Antibody Fv variants against a putative bacterial pyridoxamine 5'-phosphate oxidase-related FMN-binding protein

Target: MDLTDALTWAAKRKHGVLITIRSDGRPQSSDIVYGIRDGLFEISVTNGRAKTANMRRDPRVVLHLTDPATWSYVSFDARAELSESTKRAGDATSDLMVDYYAAVAGEPHPDLGEYRQAMADEGRLLVRLTPTGAVGQVH

Starting Fv (H: heavy, L: light, each numbered sequentially): VH: QVQLQQSGSEMARPGASVKLPCKASGDKSTEAVDHWVKQRHGHGPEWIGNIWFLTGDTNYAEKFKNKVTLTVDRSSRTVYMHLSRLTSEDSAVYYCTRLLLEDYKSYWGQGTSLTVSS VL: DILMTQTPLSLPVSLGDQASISCRSSQNLVSINGNTNLEWYLQRPGQSPKLLIYKVSNRYSGVPDRFSGSGSGTDFTLKISRVEAEDLGIYYCFQSTFLPMTFGGGTKLEIK

Modelled complex:
């Protein structure tokens, strides 16, 4: 499937299943919300979760998108790159998280100070997925 | 720490519409999914649908697709359930419940008692 | 829709008894990713449901260790090792593996 066409289709959606590789080589699925900026998928994860640890160890992932209403799906092969965790409100990662929120929600967070502090409290970080291929069927 | 504030009681006439709020307080993150549950007196709970707070995307049980619309107002941190074409069958307690993504923390509102009567 | 069938409908007990509640689903609840999103709730009179158990067997934060969940596939069990007065109410199983999400019919735990 043409990667540009797949990304155009994916840009109309915000939900998917992220598949990461466990230390024993088994796949692990997680429901995620994503945005797309500059042809990259962006997702918010917390530092202490299994999907995050899996991607730190092995950056190969699959992002699977389904639209049952149109009998459509696209599965992306991608490589994950992780930011630093948010350590304090106002750090560079908190800036990334503010931009991520605006991209996904379509509007800025109504209280940026509170949001930045929440990102620090949760140890949130941005993951960018660089797609390398796509397979699927879109209608 | 997260609290879901619902109105306590709502009254409506048959054929009318009503808008039930669920306001989150104490939630510093907006990465949550909100579910709505109907419970008629003397009956078990029934899942209506959900809304993803950040994206506004919704899912509905088929029974409720033409009755219910869920919306989000991020500035007020409020999710609304809109019920239309009310009948006596819509008289129930309606709960909102929030699941925070990744933390598996679950919070329930106290419920709104809706009475639909002539 | 996945039908969730609970037995018994009513479970009279004395305080200190062991209690066991069954939940059966009309379909296997294991998703393609291997997760089983089967939950147990307690609803005390006049209150909203409270989460006890998630993903079959994990106790929710603050839930006493006298509560345990088990099962797989279509058959699930909630056990209470020693019933206390605060445990009385109606128990519901709930599946969120498949849409629409569905509750069981309930089991009332009450004093003999």
């Amino acid at each position: 499937m043409d990667l540009t066409d797949a990304l155009t289709w994916a840009a109309k959606r915000k939900h998917g299943v992220l598949i990461t590789i466990r230390s024993d080589g088994r796949p692990q699925s997680s429901d995620i919300v994503y945005g797309i900026r500059d042809g990259l998928f962006e997702i918010s994860v917390t530092n202490g979760r299994a999907k995050t640890a899996n991607m730190r160890r092995d950056p190969r992932v699959v992002l699977h998108l389904t639209d049952p209403a149109t009998w459509s799906y696209v599965s992306f092969d991608a490589r994950a790159e992780l930011s630093e965790s948010t350590k304090r409100a106002g750090d560079a990662t908190s800036d990334l998280m503010v931009d991520y929120y605006a991209a996904v929600a379509g509007e800025p967070h109504p209280d940026l100070g509170e949001y930045r502090q929440a990102m620090a409290d949760e140890g949130r970080l941005l993951v960018r997925l660089t797609p390398t291929g796509a397979v699927g069927q879109v209608h | 720490q997260v609290q879901l504030q619902q109105s306590g009681s709502e009254m409506a006439r048959p054929g009318a519409s009503v808008k039930l709020p669920c306001k989150a307080s104490g939630d510093k993150s907006t990465e949550a999914v909100d579910h709505w549950v109907k419970q008629r007196h003397g009956h078990g709970p029934e899942w209506i649908g959900n809304i993803w707070f950040l994206t506004g995307d919704t899912n509905y049980a088929e029974k409720f697709k033409n009755k219910v619309t869920l919306t989000v107002d991020r500035s007020s941190r409020t999710v609304y359930m809109h019920l239309s074409r009310l009948t006596s069958e819509d008289s129930a307690v309606y709960y909102c419940t929030r699941l925070l993504l990744e933390d598996y923390k679950s919070y329930w509102g106290q419920g709104t008692s809706l009475t639909v009567s002539s | 829709d996945i039908l969730m069938t609970q037995t018994p409908l009513s479970l009279p007990v004395s305080l200190g008894d062991q209690a066991s509640i069954s939940c059966r689903s009309s379909q296997n609840l294991v998703s393609i990713n291997g997760n089983t999103n089967l939950e147990w709730y307690l609803q005390r009179p006049g209150q909203s449901p409270k989460l006890l158990i998630y993903k079959v067997s994990n106790r929710y934060s603050g839930v006493p260790d006298r509560f345990s969940g088990s099962g797989s596939g279509t058959d699930f069990t909630l056990k209470i090792s020693r019933v206390e007065a605060e445990d009385l109410g109606i128990y519901y199983c709930f599946q969120s593996t498949f849409l629409p999400m569905t509750f069981g019919g309930g089991t009332k735990l009450e004093i003999k």

All structures and binding outcomes here came from prediction, not measurement.

1. H:p.Lys28Trp/H:p.Glu102Met. In CDR-H1, H:Lys28 had rested against target Ala118. In CDR-H3, H:Glu102 had contacted target Val45, hydrogen-bonded to Thr46 and Arg49, and formed a salt bridge with Lys51. The variant ranked lower than the starting design, which remained the running best. It could not be placed reliably on the target, possibly because methionine cannot reproduce the carboxylate's polar bonds.

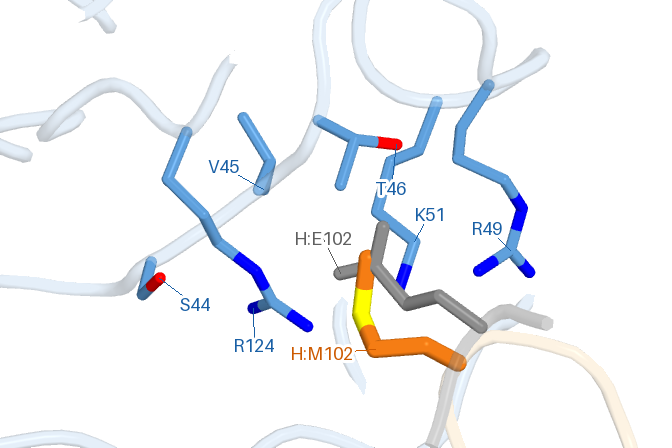
H:p.Glu102Met near target Thr46, Arg49 and Lys51, with the old side chain gray, the new one orange and target residues blue. The close-ups each come from a single predicted structure, whose polar contacts are dashed; a bond that most other predictions lack is treated as absent in the text.

2. H:p.Asp103Thr/H:p.Ser106Glu. Within CDR-H3, H:Asp103 had formed a salt bridge with target Arg49, while H:Ser106 had no consistent contact. The result was a predicted gain, and the variant became the running best. H:Thr103 only grazed Arg49, H:Glu106 made no lasting contact, and H:Glu102 added packing against target Arg124. The salt bridge appeared dispensable, but the contacts did not readily explain the gain.

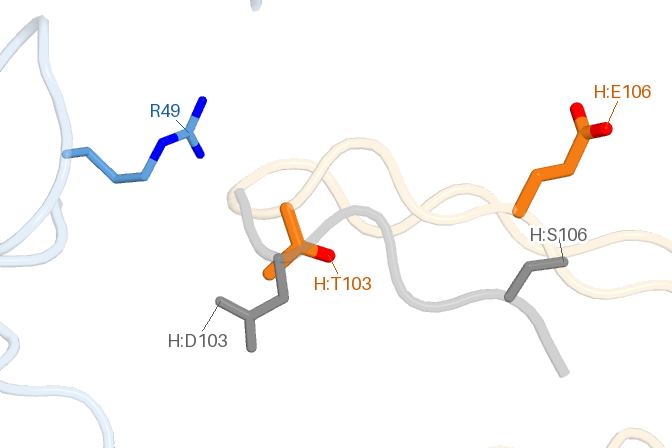
H:p.Asp103Thr/H:p.Ser106Glu with target Arg49.

3. H:p.Thr30Pro/L:p.Ile32Ser. H:Thr30 in CDR-H1 had brushed target Tyr101 and His109, and L:Ile32 in CDR-L1 had no stable partner. The pair was expected to enhance affinity greatly and was carried forward. H:Pro30 packed against Tyr101, and L:Ser32 hydrogen-bonded to target His64. Elsewhere, H:Ser29 bonded to target Arg124, H:Ser75 met Pro110 and H:Leu101 met Ile32, although some packing at His15 and Ala105 disappeared. Proline may have stiffened its loop while serine supplied a polar partner, but their contributions could not be separated.

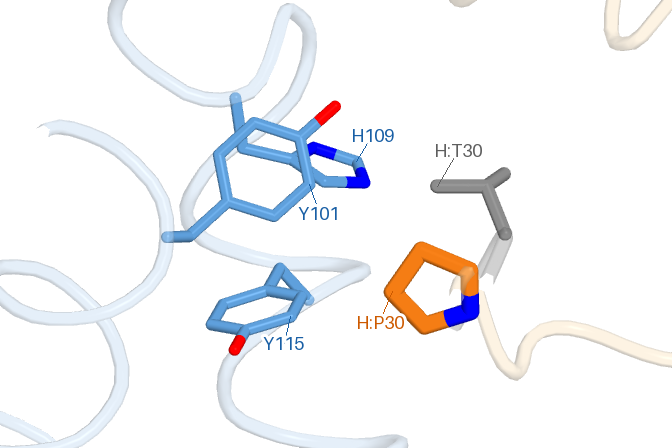
H:p.Thr30Pro beside target Tyr101, His109 and Tyr115.

4. H:p.Asp57Gly/H:p.Glu102Gln/H:p.Tyr104Trp. H:Asp57 in CDR-H2 had packed against and hydrogen-bonded to target His15. H:Glu102 had bonded to target Thr46 and Lys51, and H:Tyr104 had skimmed Asp31. A large predicted loss left the running best unchanged. H:Gly57 scarcely reached His15, H:Gln102 traded those bonds for one to the target Ser44 backbone, and H:Trp104 still only skimmed Asp31. Removing both carboxylates probably mattered, since glutamine keeps glutamate's shape but lacks the charge to pair with lysine.

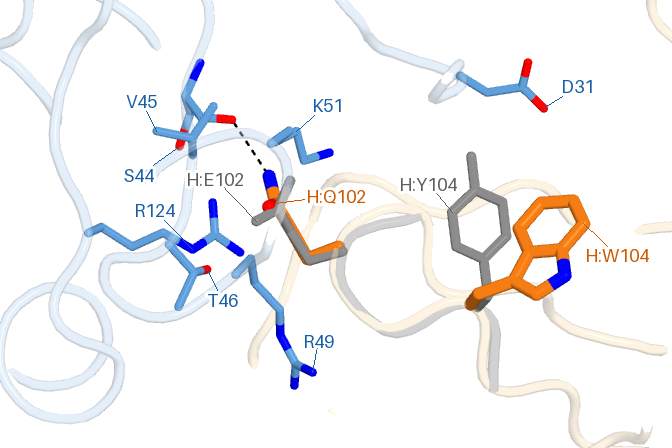
H:p.Glu102Gln/H:p.Tyr104Trp with target Asp31, Ser44, Thr46 and Lys51.

5. H:p.Glu31Leu/H:p.Trp52Ile/H:p.Leu54Ala. H:Glu31 in CDR-H1 had touched target Val33 and formed a salt bridge with Arg124. In CDR-H2, H:Trp52 had covered target His15 and Val33, and H:Leu54 had lain against Tyr101, Val104 and Ala105. Together the replacements were expected to hurt badly and were dropped. No dependable binding pose emerged. Losing a charge pair while shrinking two hydrophobic side chains plausibly left too little to hold this region in place.

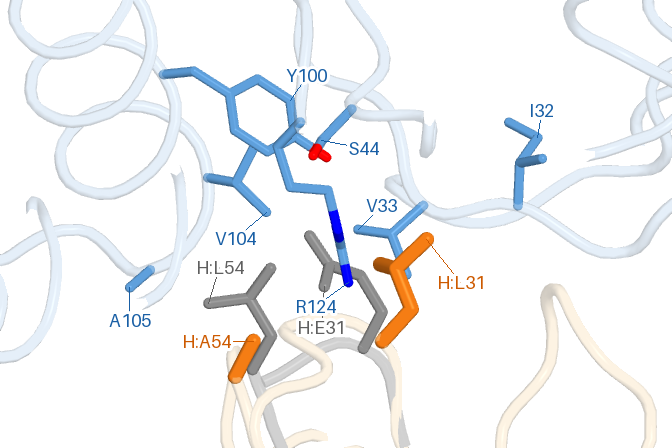
H:p.Leu54Ala/H:p.Glu31Leu, superimposed on the earlier design's pose, near target Val33, Val104, Ala105 and Arg124.

6. H:p.Phe53Tyr/L:p.Asn33Ser/L:p.Tyr60His. L:Asn33 in CDR-L1 had packed against target His64, whereas H:Phe53 in CDR-H2 and L:Tyr60 in CDR-L2 had no regular contacts. This variant ranked higher and became the running best. Of the new residues, only L:Ser33 engaged the target, packing against Val17 and bonding through its backbone to Ser29. CDR-H1 also rearranged: H:Lys28 bonded to target His109, H:Ser29 met Tyr115 and H:Glu31 bonded to Ser44, while its Ala118 and Tyr101 packing and the bond from H:Ser29 to Arg124 lapsed. The smaller serine may have seated CDR-L1 better, though indirect effects of the other replacements remained possible.

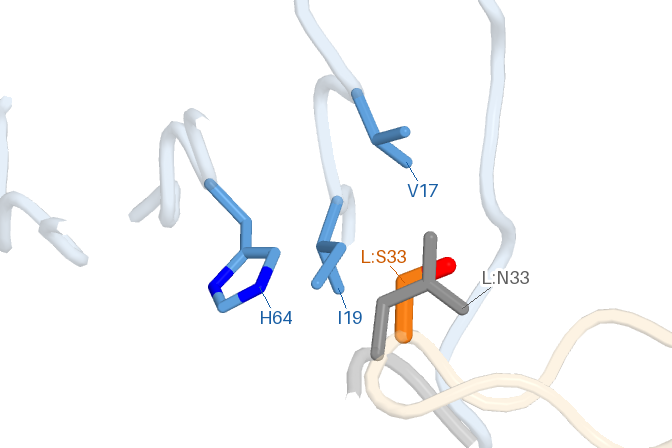
L:p.Asn33Ser among target Val17, Ile19 and His64.

7. H:p.Ser29Phe/H:p.Thr55Gln. H:Ser29 had packed against target Tyr115 and hydrogen-bonded to Glu122, and H:Thr55 in CDR-H2 had touched Lys14. The combination was expected to reduce affinity and was not kept. H:Phe29 spread across target Tyr115, Ala118, Met119, Glu122 and Arg124, while H:Gln55 bonded to the Lys14 backbone and reached Val33 and Val104. The broader contact may not have repaid the lost hydrogen bonds from H:Ser29 to Glu122 and from H:Glu31 to target Ser44.

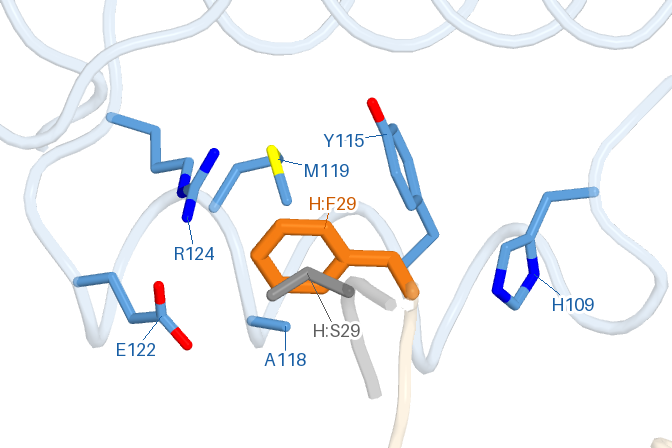
H:p.Ser29Phe with target Tyr115, Ala118, Met119, Glu122 and Arg124.

8. H:p.Trp52Phe/H:p.Leu54Ile. H:Trp52 had spanned target His15 and Val33, and H:Leu54 had contacted the helical patch of Tyr101, Val104 and Ala105. These conservative replacements gave a predicted loss, so the running best stood. H:Ile54 retained leucine's partners, but H:Phe52 reached only His15, and H:Ser29 left target Tyr115. The smaller ring's shorter reach was a likely cause, although isoleucine's different branching could also have contributed.

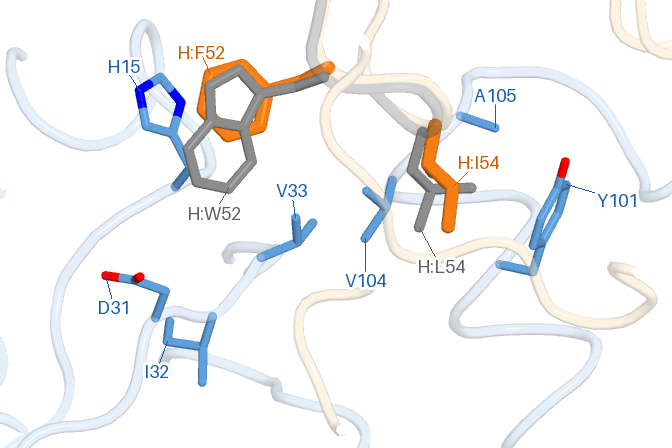
H:p.Leu54Ile/H:p.Trp52Phe near target His15, Val33, Tyr101, Val104 and Ala105.

9. H:p.Lys28Ser/H:p.Asp57Asn. H:Lys28 had packed against target Glu114 and bonded through its backbone to His109, while H:Asp57 had engaged His15. The variant ranked far lower and was set aside. The binder shifted on the target, with H:Ser28 bonding to target Glu122 and H:Asn57 losing hold of His15. New backbone bonds formed from H:Gly26 and H:Asp27, but H:Ser29 lost target Tyr115 and Glu122, and H:Glu31 lost Ser44. As with glycine earlier, a neutral residue at H:57 failed to keep the His15 bond, suggesting a preference for the carboxylate.

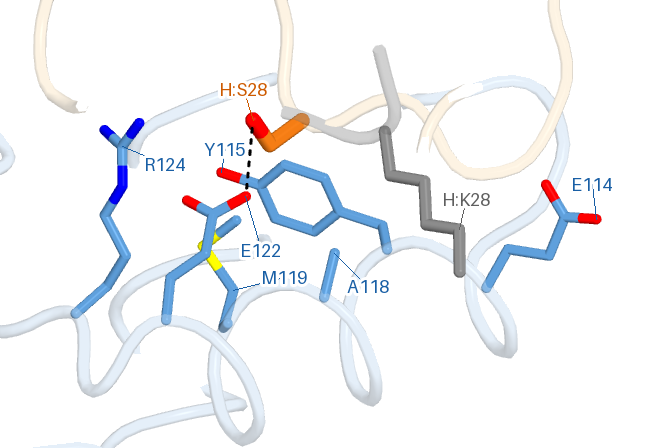
H:p.Lys28Ser near target Glu114, Ala118 and Glu122.

10. H:p.Trp52Val/H:p.Leu101Pro/L:p.Ser33Gln. H:Trp52 had lain over target His15 and Val33, H:Leu101 in CDR-H3 against Ile32, and L:Ser33 against Val17 with a backbone bond to Ser29. The predicted loss was large, and none was retained. H:Val52 kept only His15, H:Pro101 merely grazed target Arg49, and L:Gln33 only packed against Ser29. L:Ser32 also lost its bond to target His64. Weaker hydrophobic packing at all the replaced sites probably outweighed new polar contacts from H:Thr55 and H:Glu102.

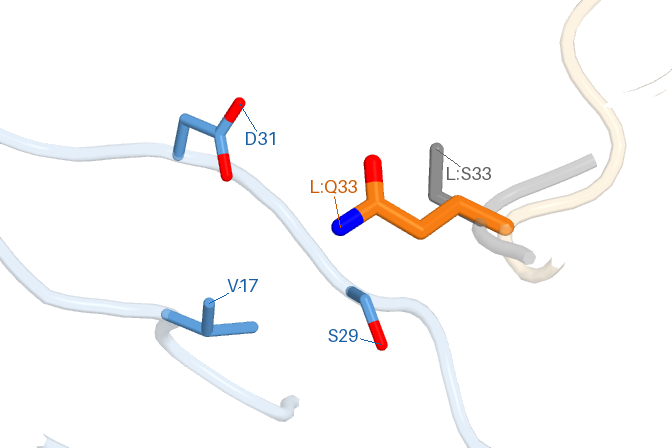
L:p.Ser33Gln near target Val17, Ser29 and Asp31, with the old binder superimposed on the new pose.

11. H:p.Lys28Tyr/H:p.Glu102Ser. H:Lys28 had contacted target His109 and Glu114, and H:Glu102 had engaged Val45, Thr46, Arg49 and Lys51. Expected to reduce affinity sharply, this pair was discarded. H:Tyr28 packed against target His109, Glu114 and Ala118 and hydrogen-bonded to Glu114, but H:Ser102 hardly reached Lys51. H:Ser29 again lost its partners, and H:Glu31 its bond to target Ser44. Serine seemed unable to replace glutamate's charge and reach, and tyrosine may have disturbed CDR-H1.

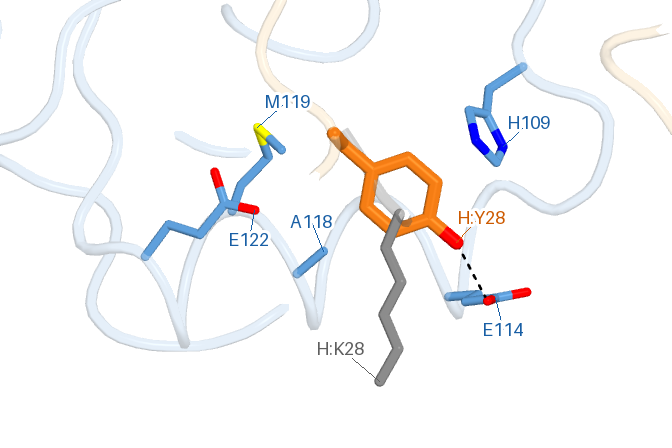
H:p.Lys28Tyr beside target His109, Glu114 and Ala118.

12. H:p.Glu102Leu/H:p.Tyr104His. H:Glu102 had held its polar network with target Thr46, Arg49 and Lys51, while H:Tyr104 had made slight contact with Asp31. The variant ranked below the running best, which was retained. H:Leu102 packed only against target Arg124, and H:His104 had no persistent partner. Methionine, glutamine, serine and leucine at H:102 had now all accompanied predicted losses. None was tested alone, but the pattern suggested a need for negative charge beside Lys51.

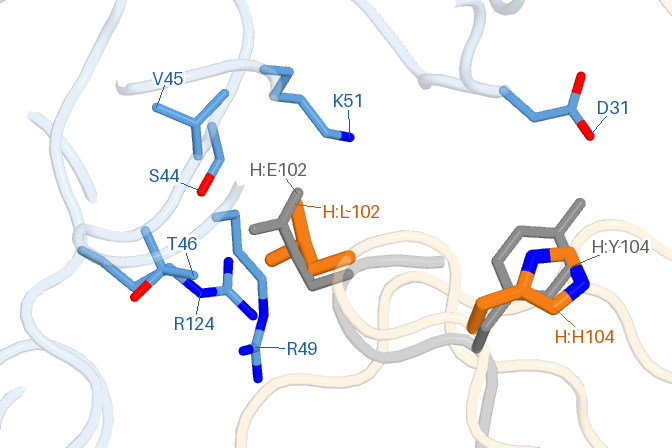
H:p.Glu102Leu/H:p.Tyr104His with target Asp31, Thr46, Arg49, Lys51 and Arg124.

13. H:p.Glu31Thr/L:p.Ser33Trp. H:Glu31 had hydrogen-bonded to target Ser44 and paired with Arg124, and L:Ser33 had contacted Val17 and Ser29. These replacements were expected to hurt substantially and were not adopted. H:Thr31 only packed against target Val33. L:Trp33 contacted target Ile19, Val62, His64 and Ser75 and hydrogen-bonded to His64, while L:Ser32 lost its own bond there. The added aromatic surface apparently did not compensate for the missing salt bridge, and its bulk may itself have been unfavorable.

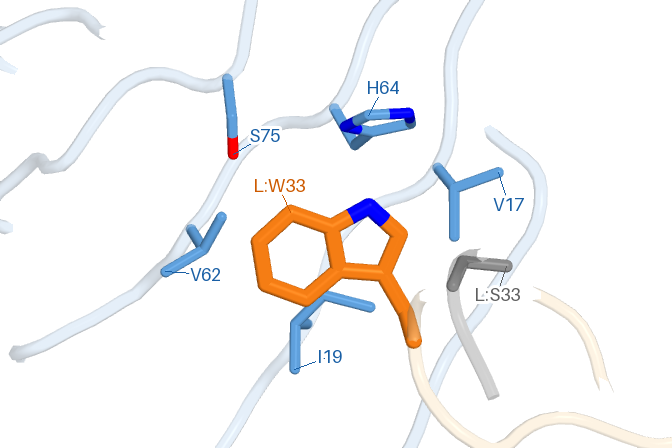
L:p.Ser33Trp among target Val17, Ile19, Val62, His64 and Ser75.

14. H:p.Leu54Asp/H:p.Thr103Gln. H:Leu54 had nestled against target Tyr101, Val104 and Ala105, while H:Thr103 had only brushed Arg49. A large predicted loss followed, and the running best was kept. H:Asp54 left that patch for target Val33, and H:Gln103 made only glancing contacts. CDR-H1 also lost interactions with target His109, Tyr115 and Ser44. Placing a carboxylate against a nonpolar surface was the likeliest cause, because it would shed water without finding a countercharge.

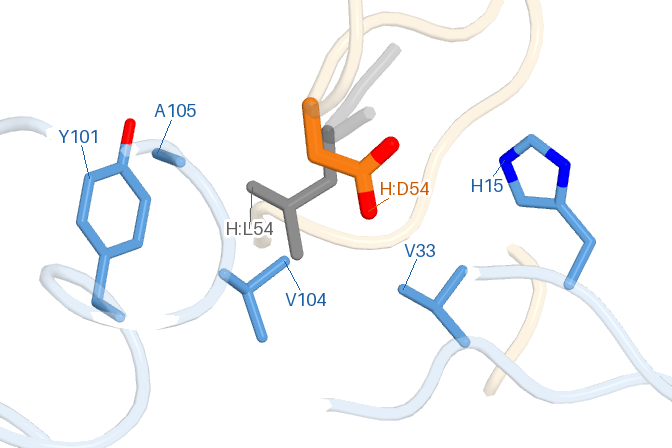
H:p.Leu54Asp near target Val33, Tyr101, Val104 and Ala105.

15. L:p.Ser32Asn/L:p.Asn35Asp. In CDR-L1, L:Ser32 had hydrogen-bonded to target His64, and L:Asn35 to target Ser29. The variant ranked about level with the running best and did not displace it. L:Asp35 preserved the Ser29 bond, whereas L:Asn32 scarcely met His64. This suggested that the His64 bond was not essential and that L:35 tolerated either an amide or a carboxylate.

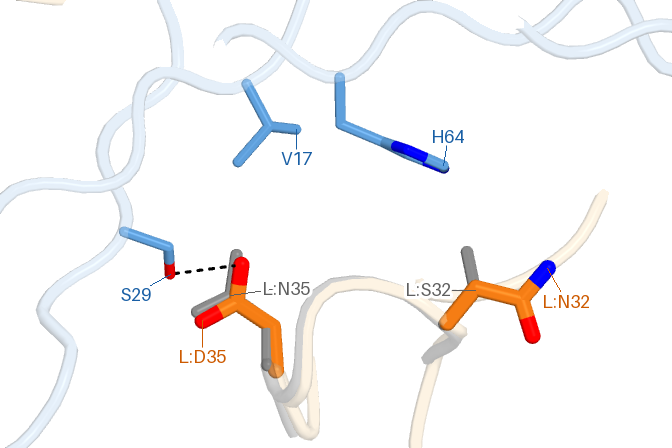
L:p.Asn35Asp/L:p.Ser32Asn with target Val17, Ser29 and His64.

The overall best was variant 6, which ranked far higher than the start and had a confidently predicted interface. It carried H:p.Thr30Pro/H:p.Phe53Tyr/H:p.Asp103Thr/H:p.Ser106Glu/L:p.Ile32Ser/L:p.Asn33Ser/L:p.Tyr60His.

Final sequence: VH: QVQLQQSGSEMARPGASVKLPCKASGDKSPEAVDHWVKQRHGHGPEWIGNIWYLTGDTNYAEKFKNKVTLTVDRSSRTVYMHLSRLTSEDSAVYYCTRLLLETYKEYWGQGTSLTVSS VL: DILMTQTPLSLPVSLGDQASISCRSSQNLVSSSGNTNLEWYLQRPGQSPKLLIYKVSNRHSGVPDRFSGSGSGTDFTLKISRVEAEDLGIYYCFQSTFLPMTFGGGTKLEIK

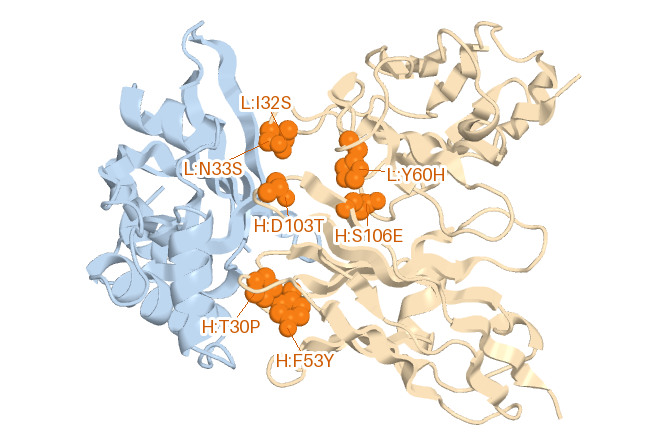
The whole final complex, with the target pale blue, the binder pale orange and side chains differing from the start as orange spheres.

Although no replacement was tested alone, the predictions favored carboxylates at H:102 for target Thr46 and Lys51, at H:31 for Ser44 and Arg124, and at H:57 for His15. They also favored hydrophobic packing by H:Trp52 across target His15 and Val33, H:Leu54 against Tyr101, Val104 and Ala105, and H:Leu101 against Ile32. Framework H:Arg74 and H:Arg77, never varied, paired with target Glu107 and Glu114.

Around these anchors, the predictions preferred H:Lys28 beside target Glu114, proline at H:30, and serines at H:29 and L:33, with some latitude for polar residues at L:32 and L:35. They disfavored neutralizing the anchoring carboxylates, shrinking H:Trp52, putting charge at H:54, and adding bulky aromatics at H:28, H:29 or L:33, where broader contact never came with a predicted gain.